An arginine projects from a target helix otherwise rich in serine and alanine, setting a long, charged side chain amid small ones. The target is a bacterial arginine repressor, and its partner here is a 94-residue minibinder. All structures and binding effects that follow are computed, and none is measured.

Target sequence: MRSTRKRREVLLSLVATRELRTQEDLARALKEEGFAVSQASVSRDIAALGLVKVDGKYALPSKEKTRKNPLEERIAGNLLGIRRSEPNLLILLTPPGEAPGVGLALDRLAPPGLAGTVAGDDTVFAAVEKPSDLARLEKLLKGLG

Starting binder: SLSEVAAIIQETIALMKKYRPEGNDFLREKSDHFIQALQFDYKNFLAAQAAGDEARMRQLRDEVIETIEDALKMFANYPKEFRQQLRDYLAQLQ

Predicted structure:
């Protein structure tokens, strides 16, 4: 049995060069390349590699595809800056008039560790549940842009 | 031990469902694929256990270990409680 790393490298090449539309298509293509694969292996590879469907076929996500969530787009498109107010607040800076929409989008996105938001006109206070969540949430929000 | 693997799979599925993100389509879809992989592992492990096939049971345990390791990488930004619970499951499987 070949290594998981090699299987995934081959799978990435296969999705880049073929129109593979179902998990069974992925399994069949990998078996043709000499891998012993199961439904669990295919599902795990899809998840671990972050594969998505584009026009009904499996492909690698682009940076833009990982931000298709309209809530994430609302936040990323209006986030001018982030500051920490330790131990449990992030201060999000927005264009004038955009903070309420960003705060609402963040509340609806409900990332793990978010306790809630308060929005002014150009500033959102995002409270975290624990001080240990502060750096994680900041990193997540910065990764949207 | 092999006697705990089936229970750990079910607990991992439950943990994944508890933290299933409703507001992030990408992460939700990846979470659902990890859950699907674990559901297949559970079904196959029970079948191997009923057949007394310990080699197959060990193979499936190793696949579960791999799945949990992959989930830790994909969900690196999830709360410490989620990540620690997954690490605890890994320790029990190893």
């Amino acid at each position: 049995m070949r290594s998981t790393r090699k299987r995934r490298e081959v799978l990435l090449s296969l999705v880049a060069t073929r129109e593979l539309r179902t998990q069974e298509d992925l399994a069949r293509a990998l078996k043709e390349e000499g891998f012993a694969v199961s439904q669990a292996s295919v599902s795990r590879d899809i998840a671990a590699l972050g594969l998505v469907k584009v026009d009904g076929k499996y492909a690698l996500p682009s940076k833009e595809k990982t931000r298709k969530n309209p809530l994430e787009e609302r936040i990323a498109g209006n986030l001018l800056g982030i500051r920490r107010s330790e131990p449990n607040l992030l201060i999000l800076l927005t264009p004038p008039g955009e903070a309420p929409g960003v705060g609402l989008a963040l509340d609806r996105l409900a990332p793990p560790g978010l306790a809630g938001t308060v929005a002014g006109d150009d500033t959102v206070f995002a409270a975290v549940e624990k001080p240990s969540d502060l750096a994680r949430l900041e990193k997540l929000l910065k990764g949207l842009g | 031990s092999l006697s705990e693997v089936a229970a750990i799979i079910q607990e991992t599925i439950a943990l994944m469902k508890k933290y299933r993100p409703e507001g992030n389509d990408f992460l939700r879809e990846k979470s659902d694929h990890f859950i699907q992989a674990l559901q297949f592992d559970y079904k196959n492990f029970l079948a191997a256990q009923a057949a007394g096939d310990e080699a197959r049971m060990r193979q499936l345990r190793d696949e579960v270990i791999e799945t949990i390791e992959d989930a830790l990488k994909m969900f690196a930004n999830y709360p410490k409680e989620f990540r620690q619970q997954l690490r605890d499951y890994l320790a029990q499987l190893q």

That arginine is the target's Arg44. The binder's second helix lies along the target from Gln39 to Val52, while its third helix meets Arg44 through Thr67 and also reaches Thr4 and Arg8. Each candidate is compared with the incumbent, the best design so far.

## Position 74

With M74R, the binder is predicted to fall far below the incumbent. Its Met74, in the third helix, only grazes target Ala47, Ala48 and Gly50, and the candidate has no reliable pose. That small, uncharged patch plausibly offers nothing to compensate an arginine's charge.

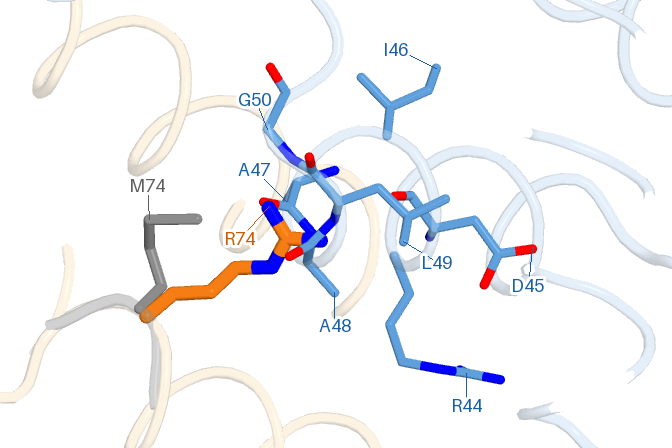
M74R overlaid on the earlier pose near target Ala47, Ala48 and Gly50, with the old side chain gray, the new orange and target residues blue. The close-ups each come from a single predicted structure, whose polar contacts are dashed; the discussion ignores those that don't recur across predictions.

## Position 66

The E66Y mutant should bind less avidly than the incumbent. Binder Glu66 lies against target Thr4 and hydrogen-bonds to it, whereas the tyrosine candidate cannot be placed with confidence. An acid probably suits this arginine-rich region better than an aromatic ring.

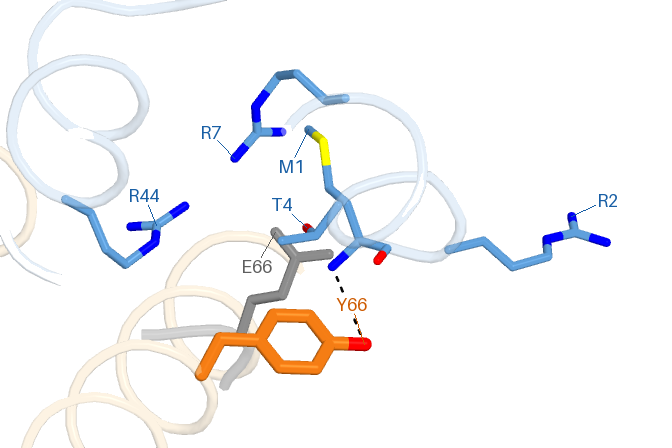
E66Y beside target Thr4, Arg7 and Arg44.

## Position 30

Consider K30Q, which tends to leave predicted binding about the same. Like binder Lys30, glutamine touches target Gly50 and hydrogen-bonds to the Leu51 backbone, though the pose shifts and the Ala47 contact disappears. A neutral donor appears sufficient here, but the incumbent stays.

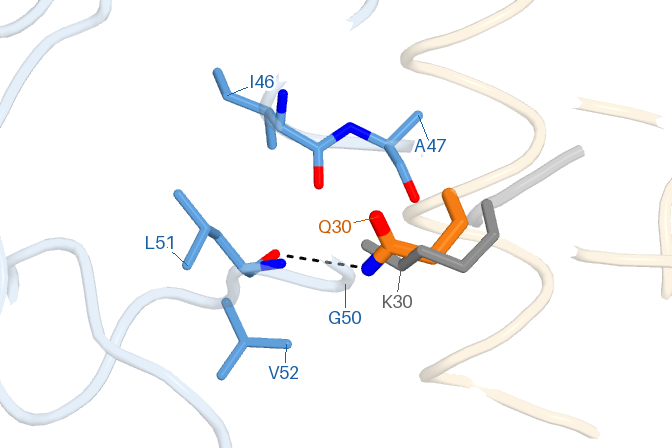
K30Q with target Ala47, Gly50 and Leu51.

## Positions 66 and 70

Together, E66Y and D70E sharply lower predicted affinity. Binder Asp70 forms a salt bridge with target Arg8 and rests against Ala48; the candidate yields no dependable pose. Since E66Y alone costs less, the longer acid may fit poorly despite keeping its charge.

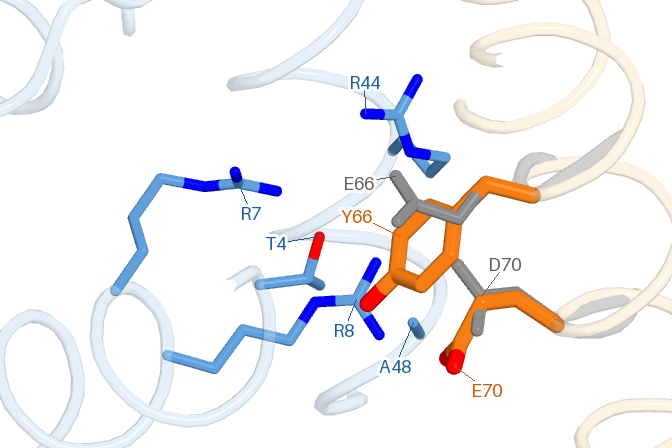
E66Y and D70E overlaid on the earlier pose near target Thr4, Arg8 and Ala48.

## Positions 26 and 36

Given F26Y and Q36I, the model expects greatly diminished binding. Binder Phe26 covers target Gly50 and Val52, and Gln36 hydrogen-bonds to target Gln23 and Ser43. Tyrosine adds a hydroxyl at a nonpolar contact, while isoleucine cannot make those bonds. With the pose uncertain, either could be responsible.

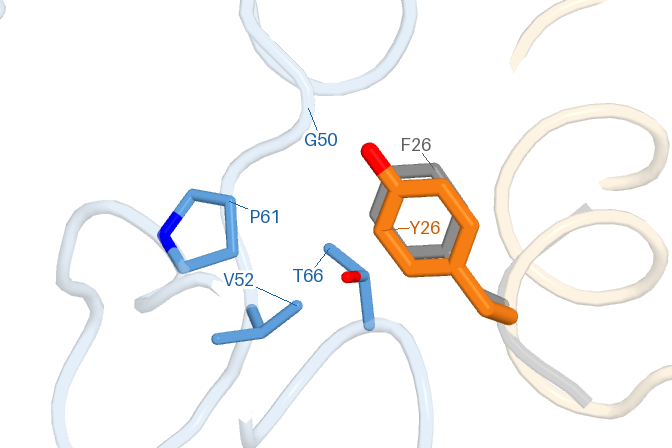
F26Y overlaid on the earlier pose near target Gly50 and Val52.

## Position 70

Predicted binding after D70Y is much reduced. Tyrosine cannot reproduce the binder's salt bridge to target Arg8, and no convincing pose emerges. Along with the glutamate result, this suggests that both charge and compactness matter beside target Ala48.

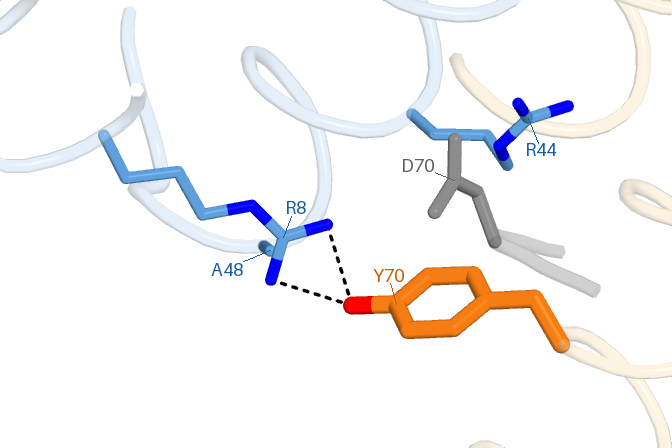
D70Y among target Arg8, Arg44 and Ala48.

## Position 59

Carrying Q59W, the binder greatly underperforms the incumbent in prediction. Its Gln59, in the third helix, has no persistent contact with the target, yet the candidate's placement becomes unreliable. The contacts do not explain this loss.

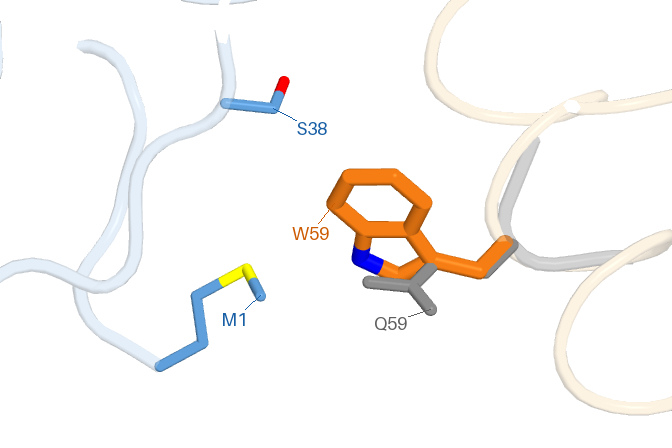
Q59W overlaid on the earlier pose near target Met1 and Ser38.

## Position 78

The Y78N mutant should bind about as well as the incumbent. The binder's loop residue Tyr78 only brushes target Arg136; in a shifted pose, the new asparagine meets the target's own Asn78. Binder residues 22 to 24 also gain contacts with target Leu80, Leu79 and Leu144. These bring no net advantage, and the change is not kept.

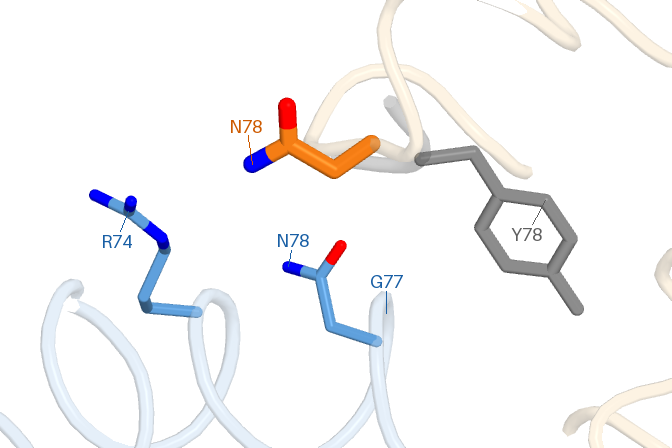
Y78N near target Gly77 and Asn78, with the old binder overlaid on the new pose.

## Positions 24 and 77

Consider N24G with N77L, a pair that tends to worsen predicted binding. In the binder's loops, Asn24 hydrogen-bonds to target Glu72, and Asn77 skims Arg136 and Lys139. Both amides are removed and the pose becomes doubtful, so their contributions cannot be separated.

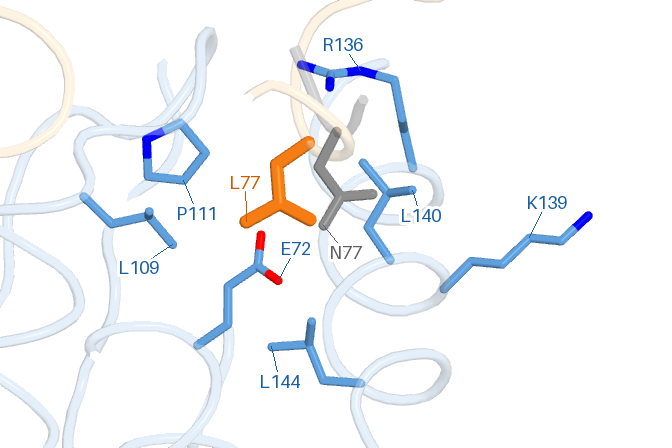
N77L near target Arg136 and Lys139.

## Positions 30 and 37

Combining K30A and A37H lowers computed affinity severely. Alanine cannot supply binder Lys30's hydrogen bond to target Leu51, and histidine may crowd the spot where binder Ala37 nestles against target Ala40 and Arg44. No trustworthy pose is available to distinguish these explanations.

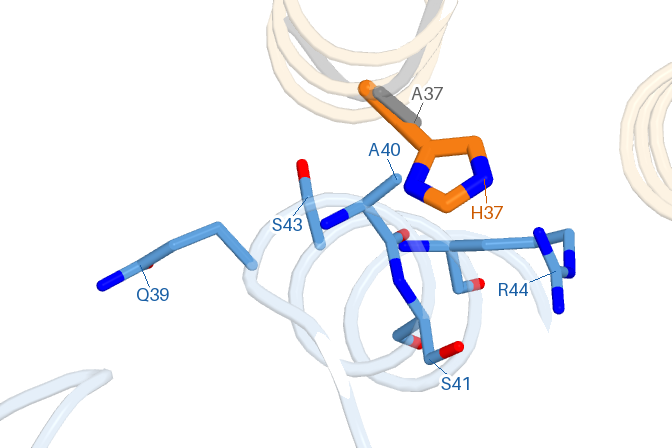
A37H overlaid on the earlier pose near target Ala40 and Arg44.

## Position 24

Given N24R, the model expects far weaker binding. Binder Asn24 hydrogen-bonds to target Glu72, so a positive charge might seem welcome, but the candidate has no well-defined pose. Both arginine and the earlier glycine are consistent with a preference for a compact amide.

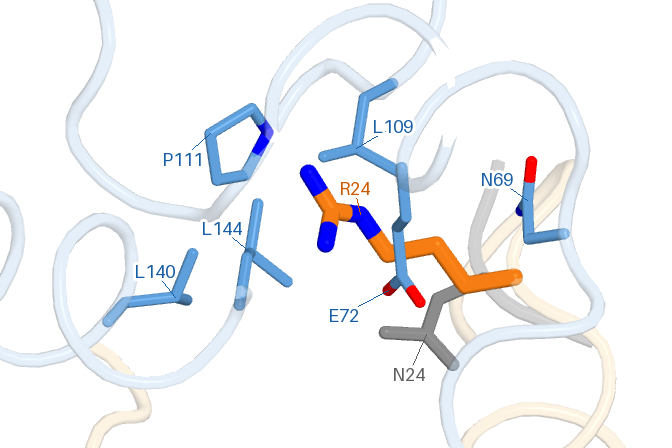
N24R overlaid on the earlier pose near target Glu72 and Leu144.

## Position 79

Binding after P79A is tentatively improved in the model. Binder Pro79 makes only glancing contact with target Asp133 and Arg136. In a shifted pose, Ala79 hydrogen-bonds through its backbone to target Asn78 and touches Pro95, while the backbone of binder Lys80 bonds to target Glu98. Removing proline frees a backbone NH and relaxes the loop, which may permit this arrangement. The candidate becomes the incumbent.

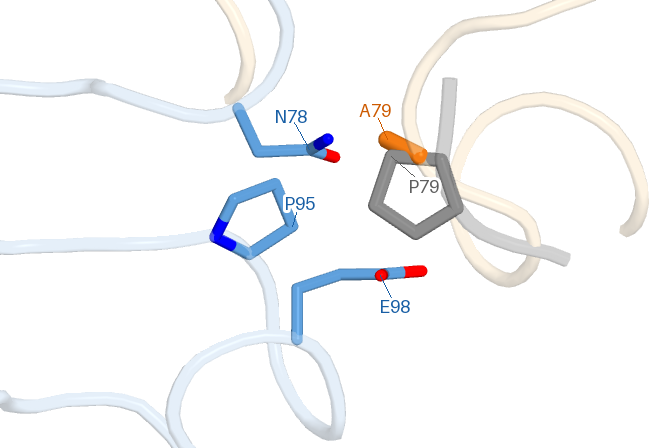
P79A beside target Asn78, Pro95 and Glu98, with the old binder overlaid on the new pose.

## Positions 22 and 40

With E22S and F40L, the binder is predicted to perform like the incumbent. Its Ser22 replaces glutamate's packing against target Leu80 with a hydrogen bond to that residue's backbone, and its Asn24 gains one to the target Ala76 backbone. Binder Leu40 covers target Gln39 and Ala40 as phenylalanine does, suggesting that the ring is dispensable. Neither change is kept.

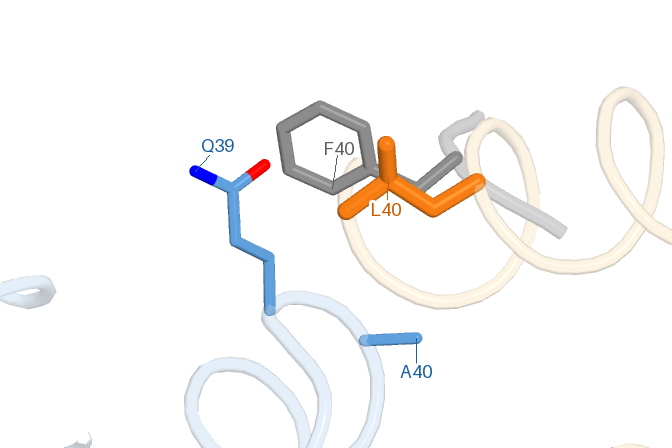
F40L against target Gln39 and Ala40.

## Positions 22 and 33

The E22D and H33L mutant should bind more avidly than the incumbent. Binder Asp22 trades contact with target Leu80 for a backbone-to-backbone hydrogen bond with Leu79. Binder Leu33 keeps histidine's backbone bond to target Ser43 and its contacts with Ile46 and Ala47, a nonpolar patch that may suit leucine better. Neither change is tested alone, and both are carried forward.

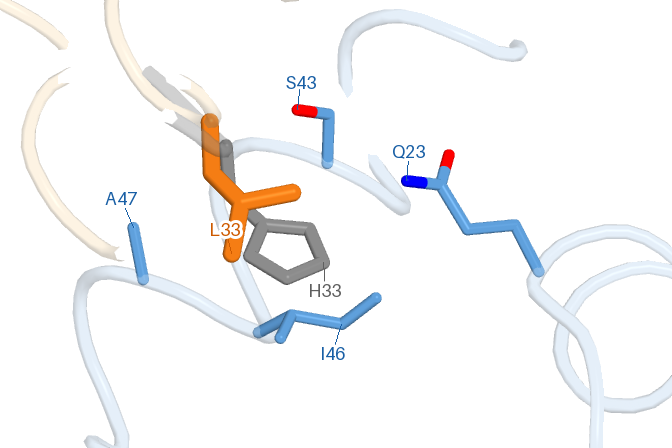
H33L with target Ser43, Ile46 and Ala47.

## Positions 30 and 36

Consider K30Q with Q36N, which tends to worsen predicted binding greatly. Binder Gln30 again keeps the bond to target Leu51 and gives up Ala47. The shorter Asn36 loses both hydrogen bonds, to target Gln23 and Ser43, and binder Asn77 loses its bond to target Glu73. Suspicion falls on Q36N, although K30Q alone is neutral only in an earlier background.

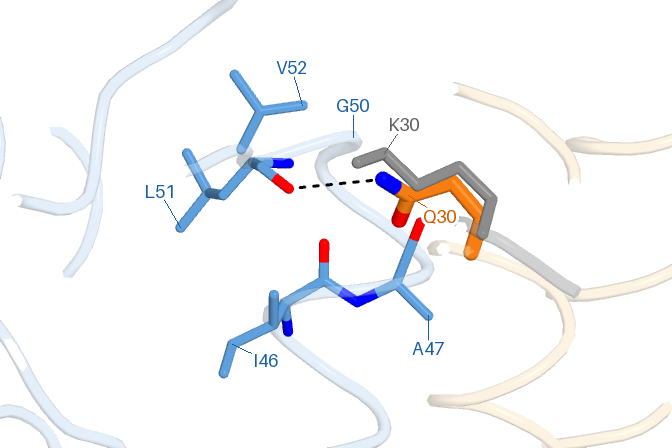
K30Q beside target Ala47, Gly50 and Leu51.

## Position 78 revisited

Applied to the present incumbent, Y78N raises predicted affinity substantially. Binder Tyr78 now rests against target Gly77, and asparagine keeps that contact while adding a hydrogen bond to the glycine's backbone. The same change brings no gain in the starting design, so its value probably depends on the intervening changes, perhaps the repositioned loop. It is carried forward.

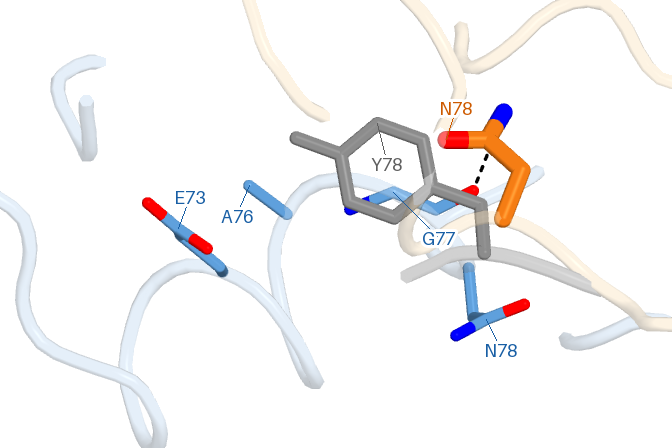
Y78N beside target Gly77 and Asn78.

## Positions 34 and 79

Given F34V and A79V, the model expects much poorer binding. Binder Val34 scarcely reaches target Ala47, which phenylalanine covers, while Val79 retains alanine's contacts with target Asn78, Pro95 and Glu98. Binder Met74 gains contact with target Ala47 and Ala48, but Phe26 loses Gly50 and Val52, and Lys30 loses Ala47. This pattern points toward F34V without isolating it.

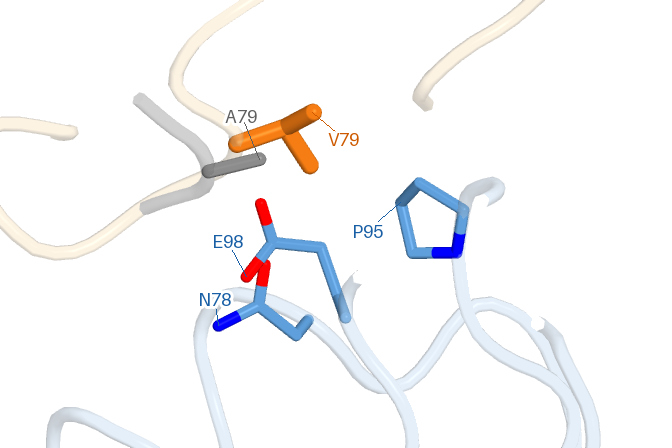
A79V near target Asn78, Pro95 and Glu98.

## What the target wants

The best design carries E22D, H33L, Y78N and P79A. It is predicted to bind far better than the starting design, with a confidently modelled interface.

Final binder: SLSEVAAIIQETIALMKKYRPDGNDFLREKSDLFIQALQFDYKNFLAAQAAGDEARMRQLRDEVIETIEDALKMFANNAKEFRQQLRDYLAQLQ

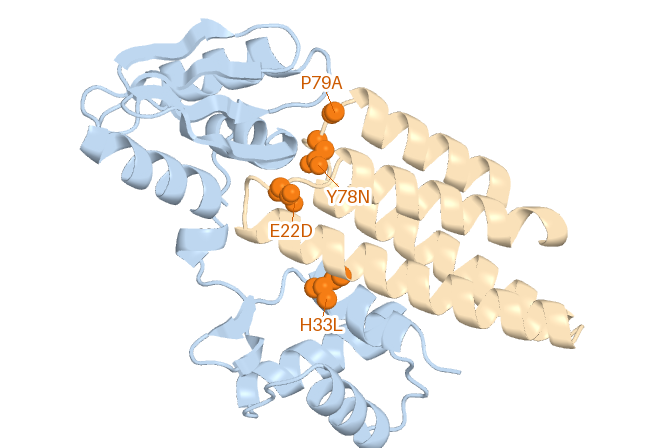
The final complex, with the target pale blue, the binder pale orange and changed side chains as orange spheres.

Along the binder's second helix, the predictions favor hydrophobic cover from Phe26, Leu33 and Phe34 over target Ile46, Ala47, Gly50 and Val52, with a small residue at 37 and phenylalanine or leucine at 40. Position 30 appears to need a long hydrogen-bond donor, and position 36 the reach of glutamine. On the third helix, they favor Glu66, Thr67 and Asp70 facing target Arg8 and Arg44.

In the binder's loops, the predictions favor compact residues that bond to the target backbone or through their own: Asp22 with target Leu79, Asn24 with Leu141, Lys142 and Leu144, Asn78 with Gly77, and Ala79 with target Asn78. They disfavor arginine at binder positions 24 and 74, tyrosine in place of either acid at 66 or 70, tryptophan at 59 and proline at 79. Shortening the side chain at 34 or 36 also looks costly, though that evidence comes only from paired changes.